User: The target is an anti-sigma factor antagonist from a Spirochaetota bacterium, possibly just one domain of it, and the binder is a 69-residue minibinder.

Target sequence: MVTVENNTITLHCEKATPDDKVEVEYAVERLLLSGATVIYFDLSKTIYLPSTLMGYLMWKKQDLQKKGKDIQIIAISSSLRKVFEETRLIEFFGIK

Starting binder: MSVDRLLDRALYAVIQRGGSGSRTSSDNEAVLRLLERLKRRLERREESDPTARHELVFVDFLLEIMRSQ

Modelled complex:
Amino acid sequence: MVTVENNTITLHCEKATPDDKVEVEYAVERLLLSGATVIYFDLSKTIYLPSTLMGYLMWKKQDLQKKGKDIQIIAISSSLRKVFEETRLIEFFGIK
Amino acid sequence: MSVDRLLDRALYAVIQRGGSGSRTSSDNEAVLRLLERLKRRLERREESDPTARHELVFVDFLLEIMRSQ
Repeated sequence: MVTVENNTITLHCEKATPDDKVEVEYAVERLLLSGATVIYFDLSKTIYLPSTLMGYLMWKKQDLQKKGKDIQIIAISSSLRKVFEETRLIEFFGIK
Repeated sequence: MSVDRLLDRALYAVIQRGGSGSRTSSDNEAVLRLLERLKRRLERREESDPTARHELVFVDFLLEIMRSQ
């Protein structure tokens, strides 16, 4: 399940699925239509992110940056942080 | 096996082998061959399914990691 609040998309699932990717895509497009320039992601509850969803976020961030917009990940679980560190996604998303 | 499952396997192989300094050249080569195979499959699929570009971005990113080691 995916919720949107204050230009922040929160994944409430522990293990994200391809259906969650569909919900994420919809939420991103809805926020863009409403005028959002930076879309934030809270992944603090999620310990597994399917590679297709990771790929979508990477692709969309790059696409939005060409248009002066952005995606930022504001929170990740400790499990996801380990994955992101090993694959250099911390650097890509600028996660602190 | 589906592309999604192969890509997840490739990700976790990169994680497992990148987490230590003990990675061998034969282990890296196997991961590179898997990623290159996935890339070719995704490139063929992209012509009919544009969402394949999402996976291609990630595959290219993993290839960059593996080739820089």

What is the site like?

Reply: It is mostly helical. The target offers nonpolar and aromatic residues such as Met54, Tyr56, Met58, Trp59, Val83, Leu89 and Phe92, along with polar Ser51, Thr52 and Thr87 and charged Lys21, Glu25, Glu86 and Arg88. Nothing here is measured in a lab: the structures are predicted, and each outcome reflects how a model rates the interface.

The starting binder has no dependable predicted pose. It is the first incumbent, meaning the best design so far, on which each variant is built.

User: What does His54Asn/Glu55Asp do, in the binder's third helix?

Reply: It scores below the incumbent. Both side chains stay polar but get smaller. Neither design docks convincingly, so there are no contacts to explain the drop.

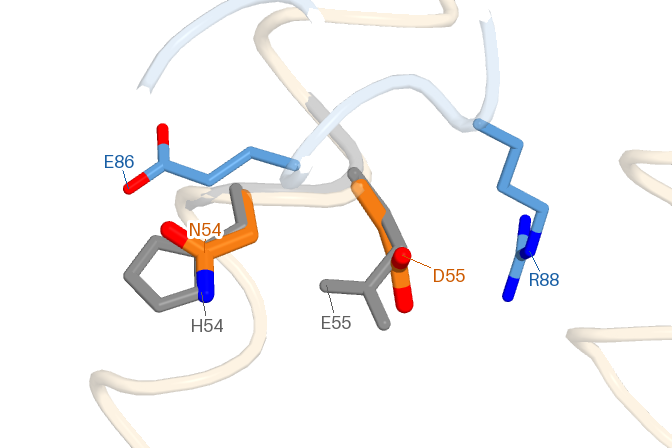
His54Asn/Glu55Asp and target Glu86 and Arg88, with the old binder laid onto the new pose; old side chains are gray, new ones orange and target residues blue. Here and below, any dashes link polar atoms that lie close in one sampled model; the text follows the consensus of the predictions, so the two can differ.

User: And Ile15Phe/Phe58Ile?

Reply: This also scores below the incumbent. The first helix gains an aromatic ring and the third loses one, but the placement is too uncertain to interpret.

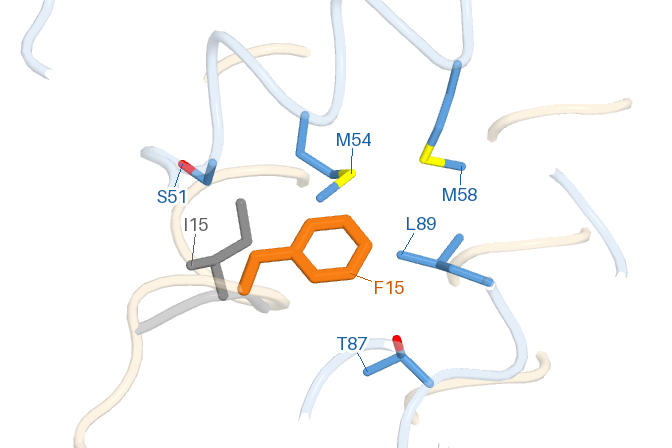
Ile15Phe and target Ser51, Met54, Met58, Thr87 and Leu89, with the old binder laid onto the new pose.

User: How about Gly19Tyr/Glu55His?

Reply: The result is about level, and the incumbent stays. Adding a ring to the first helix and removing a negative charge from the third leaves the pose unresolved.

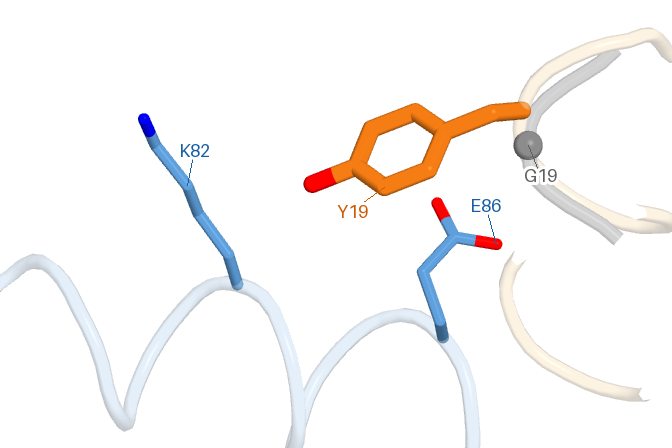
Gly19Tyr with target Lys82 and Glu86.

User: What about Asp4Arg/Asp8Glu, in the first helix?

Reply: Again there is little difference. One charge is reversed and another reaches farther out, yet no reliable interface appears, and neither mutation is kept.

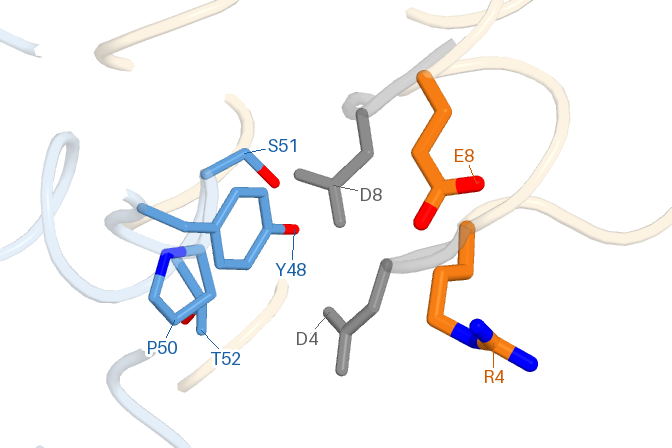
Asp4Arg/Asp8Glu with target Tyr48, Pro50, Ser51 and Thr52.

User: How does Ile15Leu/Leu62Asp fare?

Reply: It scores below the incumbent. Aspartate in place of a helical leucine could disturb the binder's own packing, though without a trustworthy pose that is a guess.

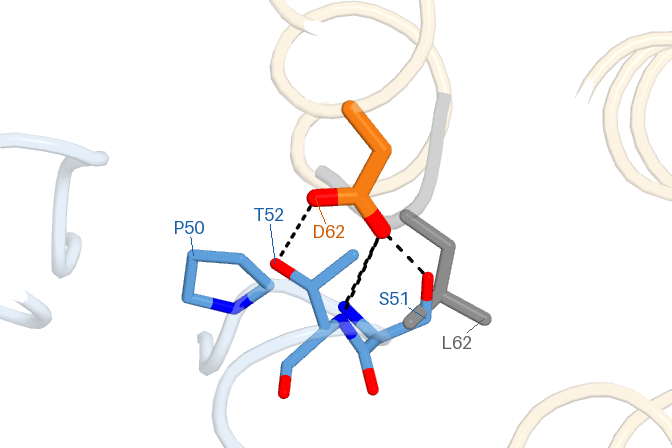
Leu62Asp and target Pro50, Ser51 and Thr52, with the old binder laid onto the new pose.

User: And Asp8Leu/Phe58Trp?

Reply: That pair falls below the starting design too. It replaces a charge with a greasy side chain and enlarges a ring, with no settled contacts to account for the result.

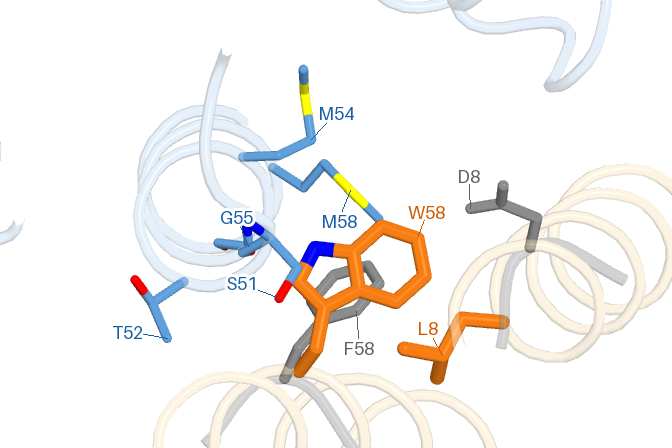
Asp8Leu/Phe58Trp and target Ser51, Thr52, Met54, Gly55 and Met58, with the old binder laid onto the new pose.

User: What happens with His54Gln/Ile65Phe?

Reply: It scores far above the incumbent and takes its place. A well-defined pose now emerges. Binder Gln54 hydrogen-bonds to target Lys21 and rests against Tyr56 and Trp59, while binder Phe65 lies against target Thr87 and Arg88.

Glutamine's flexible arm and neutral amide plausibly suit a spot that mixes rings with a charge, and phenylalanine offers a broad face to the threonine methyl and arginine's long side chain. The mutations arrive together, so neither can take sole credit.

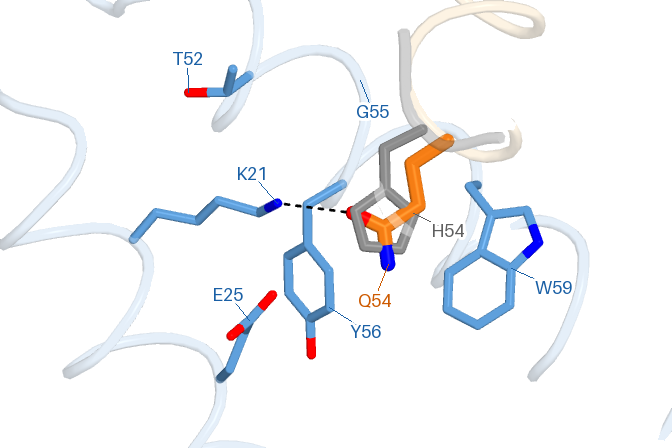
His54Gln with target Lys21, Glu25, Thr52, Gly55, Tyr56 and Trp59.

User: From there, what does Glu55Leu/Val57Ala do?

Reply: The variant scores below the new incumbent. Binder Glu55 touches target Thr52, and leucine adds Ser51 to that. Binder Val57, however, meets both Met58 and Trp59 of the target, whereas alanine reaches only Trp59. The lost nonpolar packing may outweigh anything leucine gains beside those polar residues.

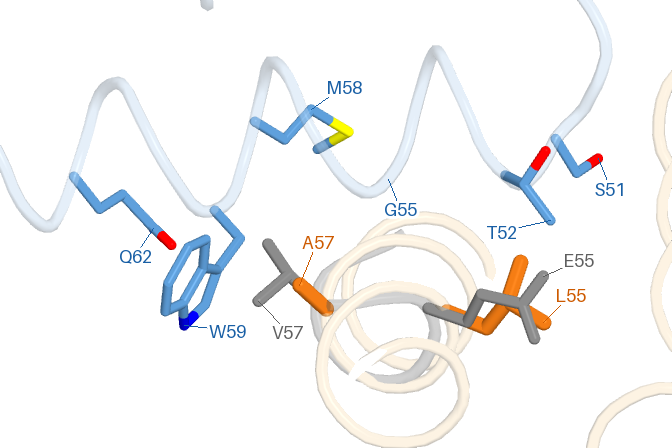
Glu55Leu/Val57Ala with target Ser51, Thr52, Gly55, Met58, Trp59 and Gln62.

User: And Asp8Leu/Gln54Glu?

Reply: It scores far below the incumbent. Binder Asp8 hydrogen-bonds to target Tyr48 and to both the side chain and backbone of Ser51; leucine merely leans on Ser51. Binder Glu54 keeps the aromatic packing and forms a salt bridge with target Lys21, but brings its negative charge close to target Glu25.

Other contacts shift too: binder Leu7 leaves target Ser51, for example, while binder Gln16 meets target Val83. Lost hydrogen bonds, charge repulsion or both could explain the drop.

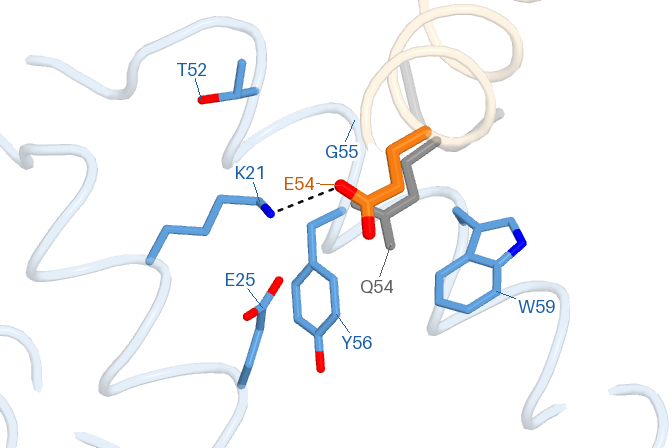
Gln54Glu with target Lys21, Glu25, Thr52, Gly55, Tyr56 and Trp59.

User: What about Glu55Trp/Phe58Trp?

Reply: This lands far below the incumbent, and the pose becomes unreliable. In the incumbent, binder Glu55 touches target Thr52, and binder Phe58 sits against target Ser51, Met54 and Met58. Two bulky indole rings may be more than this stretch can accommodate.

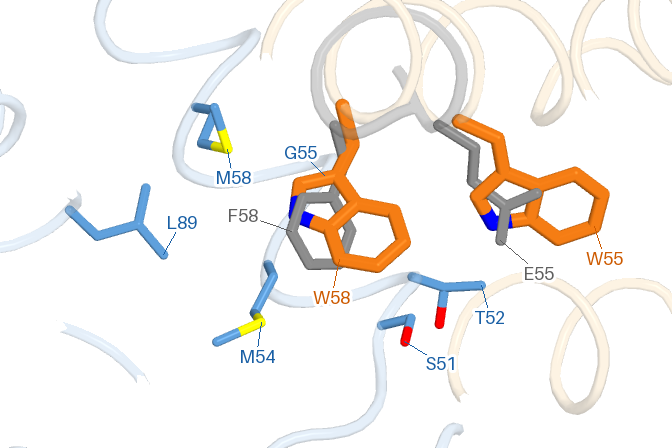
Glu55Trp/Phe58Trp with target Ser51, Thr52, Met54, Gly55, Met58 and Leu89.

User: How does Asp4Pro/Glu55Gly do?

Reply: It too scores far below, with no clear docking. Both original residues contact target Thr52, and the backbone of binder Asp4 hydrogen-bonds to target Ser51. Proline lacks a backbone NH and glycine tends to loosen helices, so the trouble may lie in the backbone.

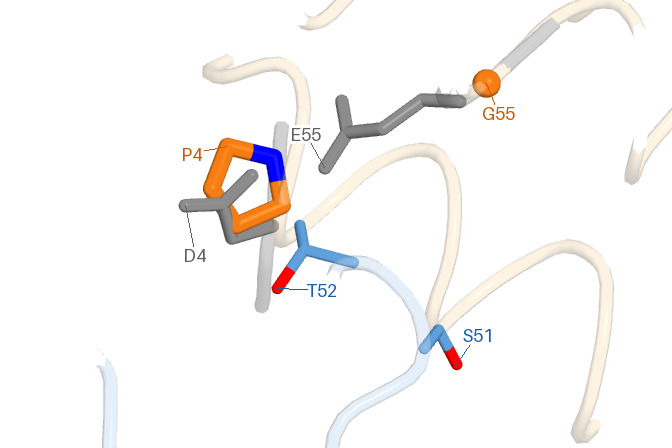
Asp4Pro/Glu55Gly with target Ser51 and Thr52.

User: And Ile15Phe/Gln54Phe?

Reply: The score drops far below the incumbent's, and the model can no longer place the binder with confidence. Binder Ile15 normally packs against target Val83, where a ring might fit poorly. At binder position 54, phenylalanine cannot replace glutamine's hydrogen bond to target Lys21. Either could be responsible.

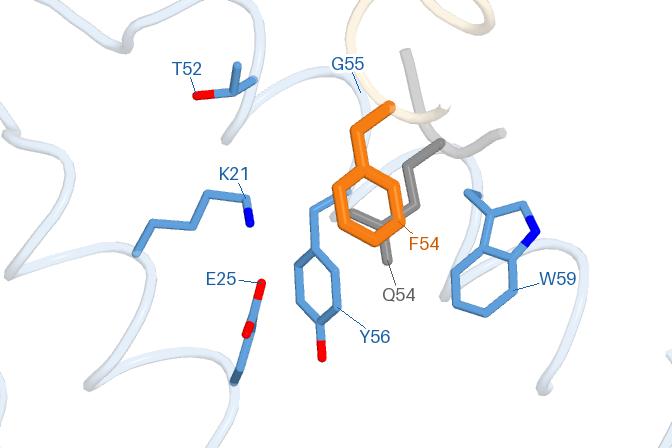
Gln54Phe with target Lys21, Glu25, Thr52, Gly55, Tyr56 and Trp59.

User: What does Leu11Trp/Pro50Arg give?

Reply: A score far above the incumbent's, so both mutations carry forward. Binder Leu11 only grazes target Thr87, but Trp11 settles against Tyr48, Met54 and Val83 and hydrogen-bonds to the backbone of Leu49. An indole seems well matched here, covering nonpolar surface while offering an NH donor.

Binder Pro50 has no lasting contact, whereas Arg50 lies against target Trp59, a common pairing of a cation and an aromatic ring. Removing proline may also steady the helix. Binder Asp8 and Tyr12 both lose contact with target Tyr48, a cost the pair apparently absorbs, though its two contributions cannot be separated.

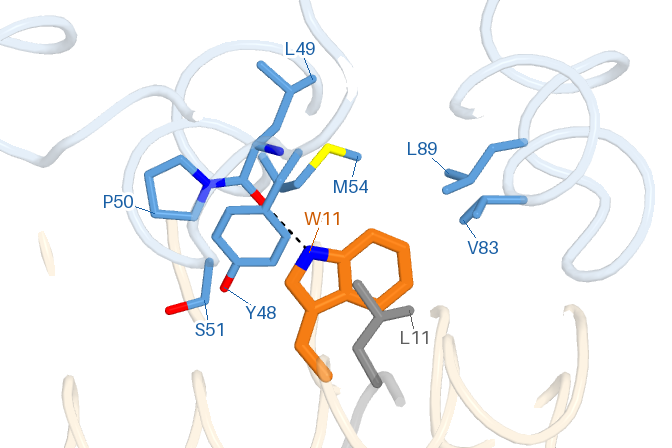
Leu11Trp with target Tyr48, Leu49, Pro50, Ser51, Met54, Val83 and Leu89.

User: How about Gly18Ala/Glu47Gln?

Reply: This scores above the incumbent and replaces it. Binder Gly18 hardly reaches target Glu86, while alanine's methyl packs against it, and alanine also favors a helix. Binder position 47, in a loop, has no consistent target contact either way. The contacts point toward Ala18, but removing a negative charge could also help.

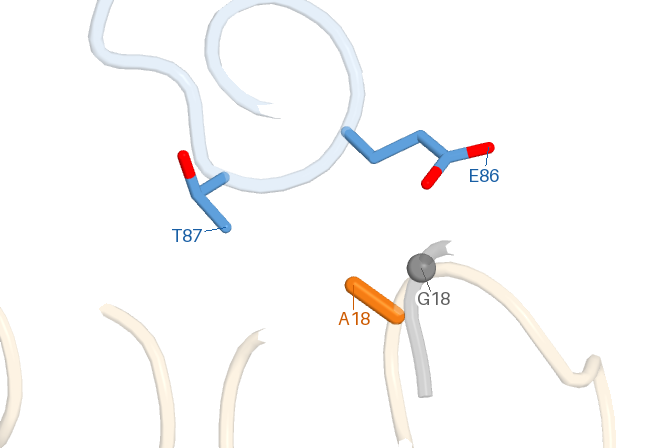
Gly18Ala with target Glu86 and Thr87.

User: And Asp8Glu/Phe58His?

Reply: The variant falls far below the incumbent and loses its defined pose. Binder Asp8 hydrogen-bonds to the side chain and backbone of target Ser51, a geometry that longer glutamate may miss. Histidine is smaller and more polar than binder Phe58, so it may suit target Met54 and Met58 less well. Asp8Glu makes little difference in its earlier pairing, but that design has no firm pose to lose.

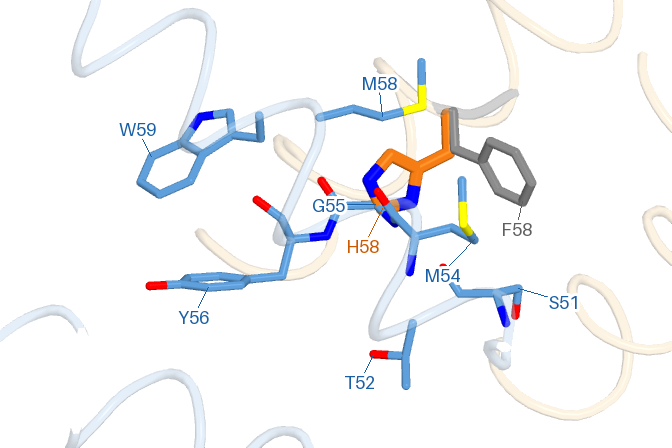
Phe58His and target Ser51, Thr52, Met54, Gly55, Tyr56, Met58 and Trp59, with the variant laid onto the earlier design's pose.

User: What about Gln54Val/Phe61Ile?

Reply: It scores far below the incumbent, again without a credible pose. Valine cannot make binder Gln54's hydrogen bond to target Lys21. Binder Phe61 nestles among target Met58, Thr87, Arg88, Leu89 and Phe92, a space isoleucine probably fills less completely. Both are also branched near the backbone, which helices tend to disfavor.

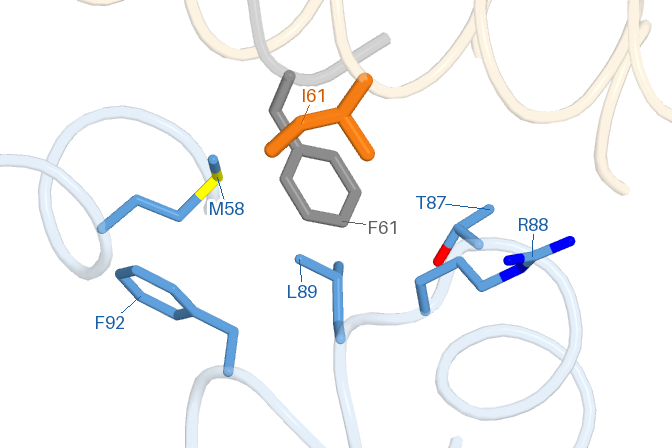
Phe61Ile with target Met58, Thr87, Arg88, Leu89 and Phe92.

User: How does Asp4Ser/Glu55Ser fare?

Reply: It scores about even with the incumbent, which stays. By now binder Asp4 only brushes target Ser51, and binder Glu55 only brushes Thr52. The serines make similarly faint contacts, suggesting that neither charge is needed here.

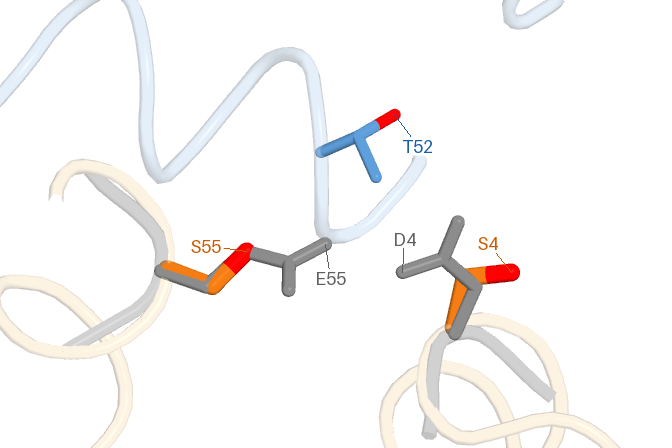
Asp4Ser/Glu55Ser with target Thr52.

User: Which design is best overall, and what does this target want from a binder?

Reply: The best carries Leu11Trp/Gly18Ala/Glu47Gln/Pro50Arg/His54Gln/Ile65Phe. It scores far above the start and has a confidently predicted interface, though whether it really binds is unknown.

Final binder: MSVDRLLDRAWYAVIQRAGSGSRTSSDNEAVLRLLERLKRRLERREQSDRTARQELVFVDFLLEFMRSQ

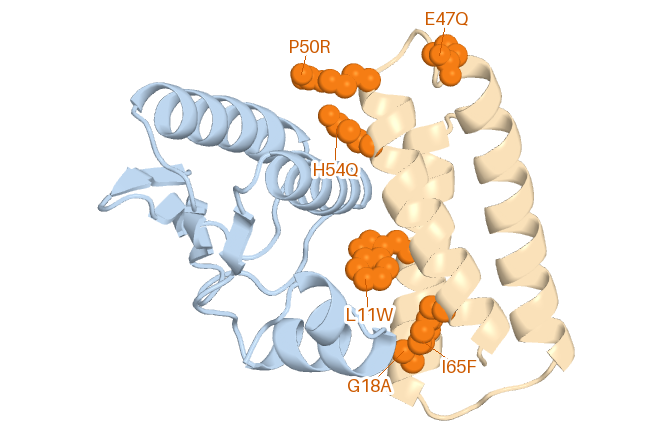
The whole final complex, with the target pale blue, the binder pale orange and side chains that differ from the start as orange spheres.

The predictions favor aromatic packing from two helices, with well-placed hydrogen bonds. On the binder's first helix, Trp11 covers target Tyr48, Ser51, Met54, Val83 and Leu89 and bonds to the Leu49 backbone. Short, polar Asp8 bonds to target Ser51, while nonpolar Leu7, Ile15 and Ala18 meet target Ser51, Val83 and Glu86, respectively.

On the binder's third helix, the predictions favor phenylalanines: Phe58 against the target's methionines, Phe61 by target Met58, Leu89 and Phe92, and Phe65 along target Glu86 to Arg88. Binder Arg50 and Val57 pack against target Trp59. Binder position 54 does best with neutral glutamine, which bonds to target Lys21 without repelling Glu25.

Since mutations come in pairs, the cautions are inferences. The predictions argue against replacing binder Asp8, Ile15, Gln54, Phe58 or Phe61, or shrinking Val57. Peripheral binder positions 4 and 55 accept serine, but proline at 4 and glycine or tryptophan at 55 look best avoided.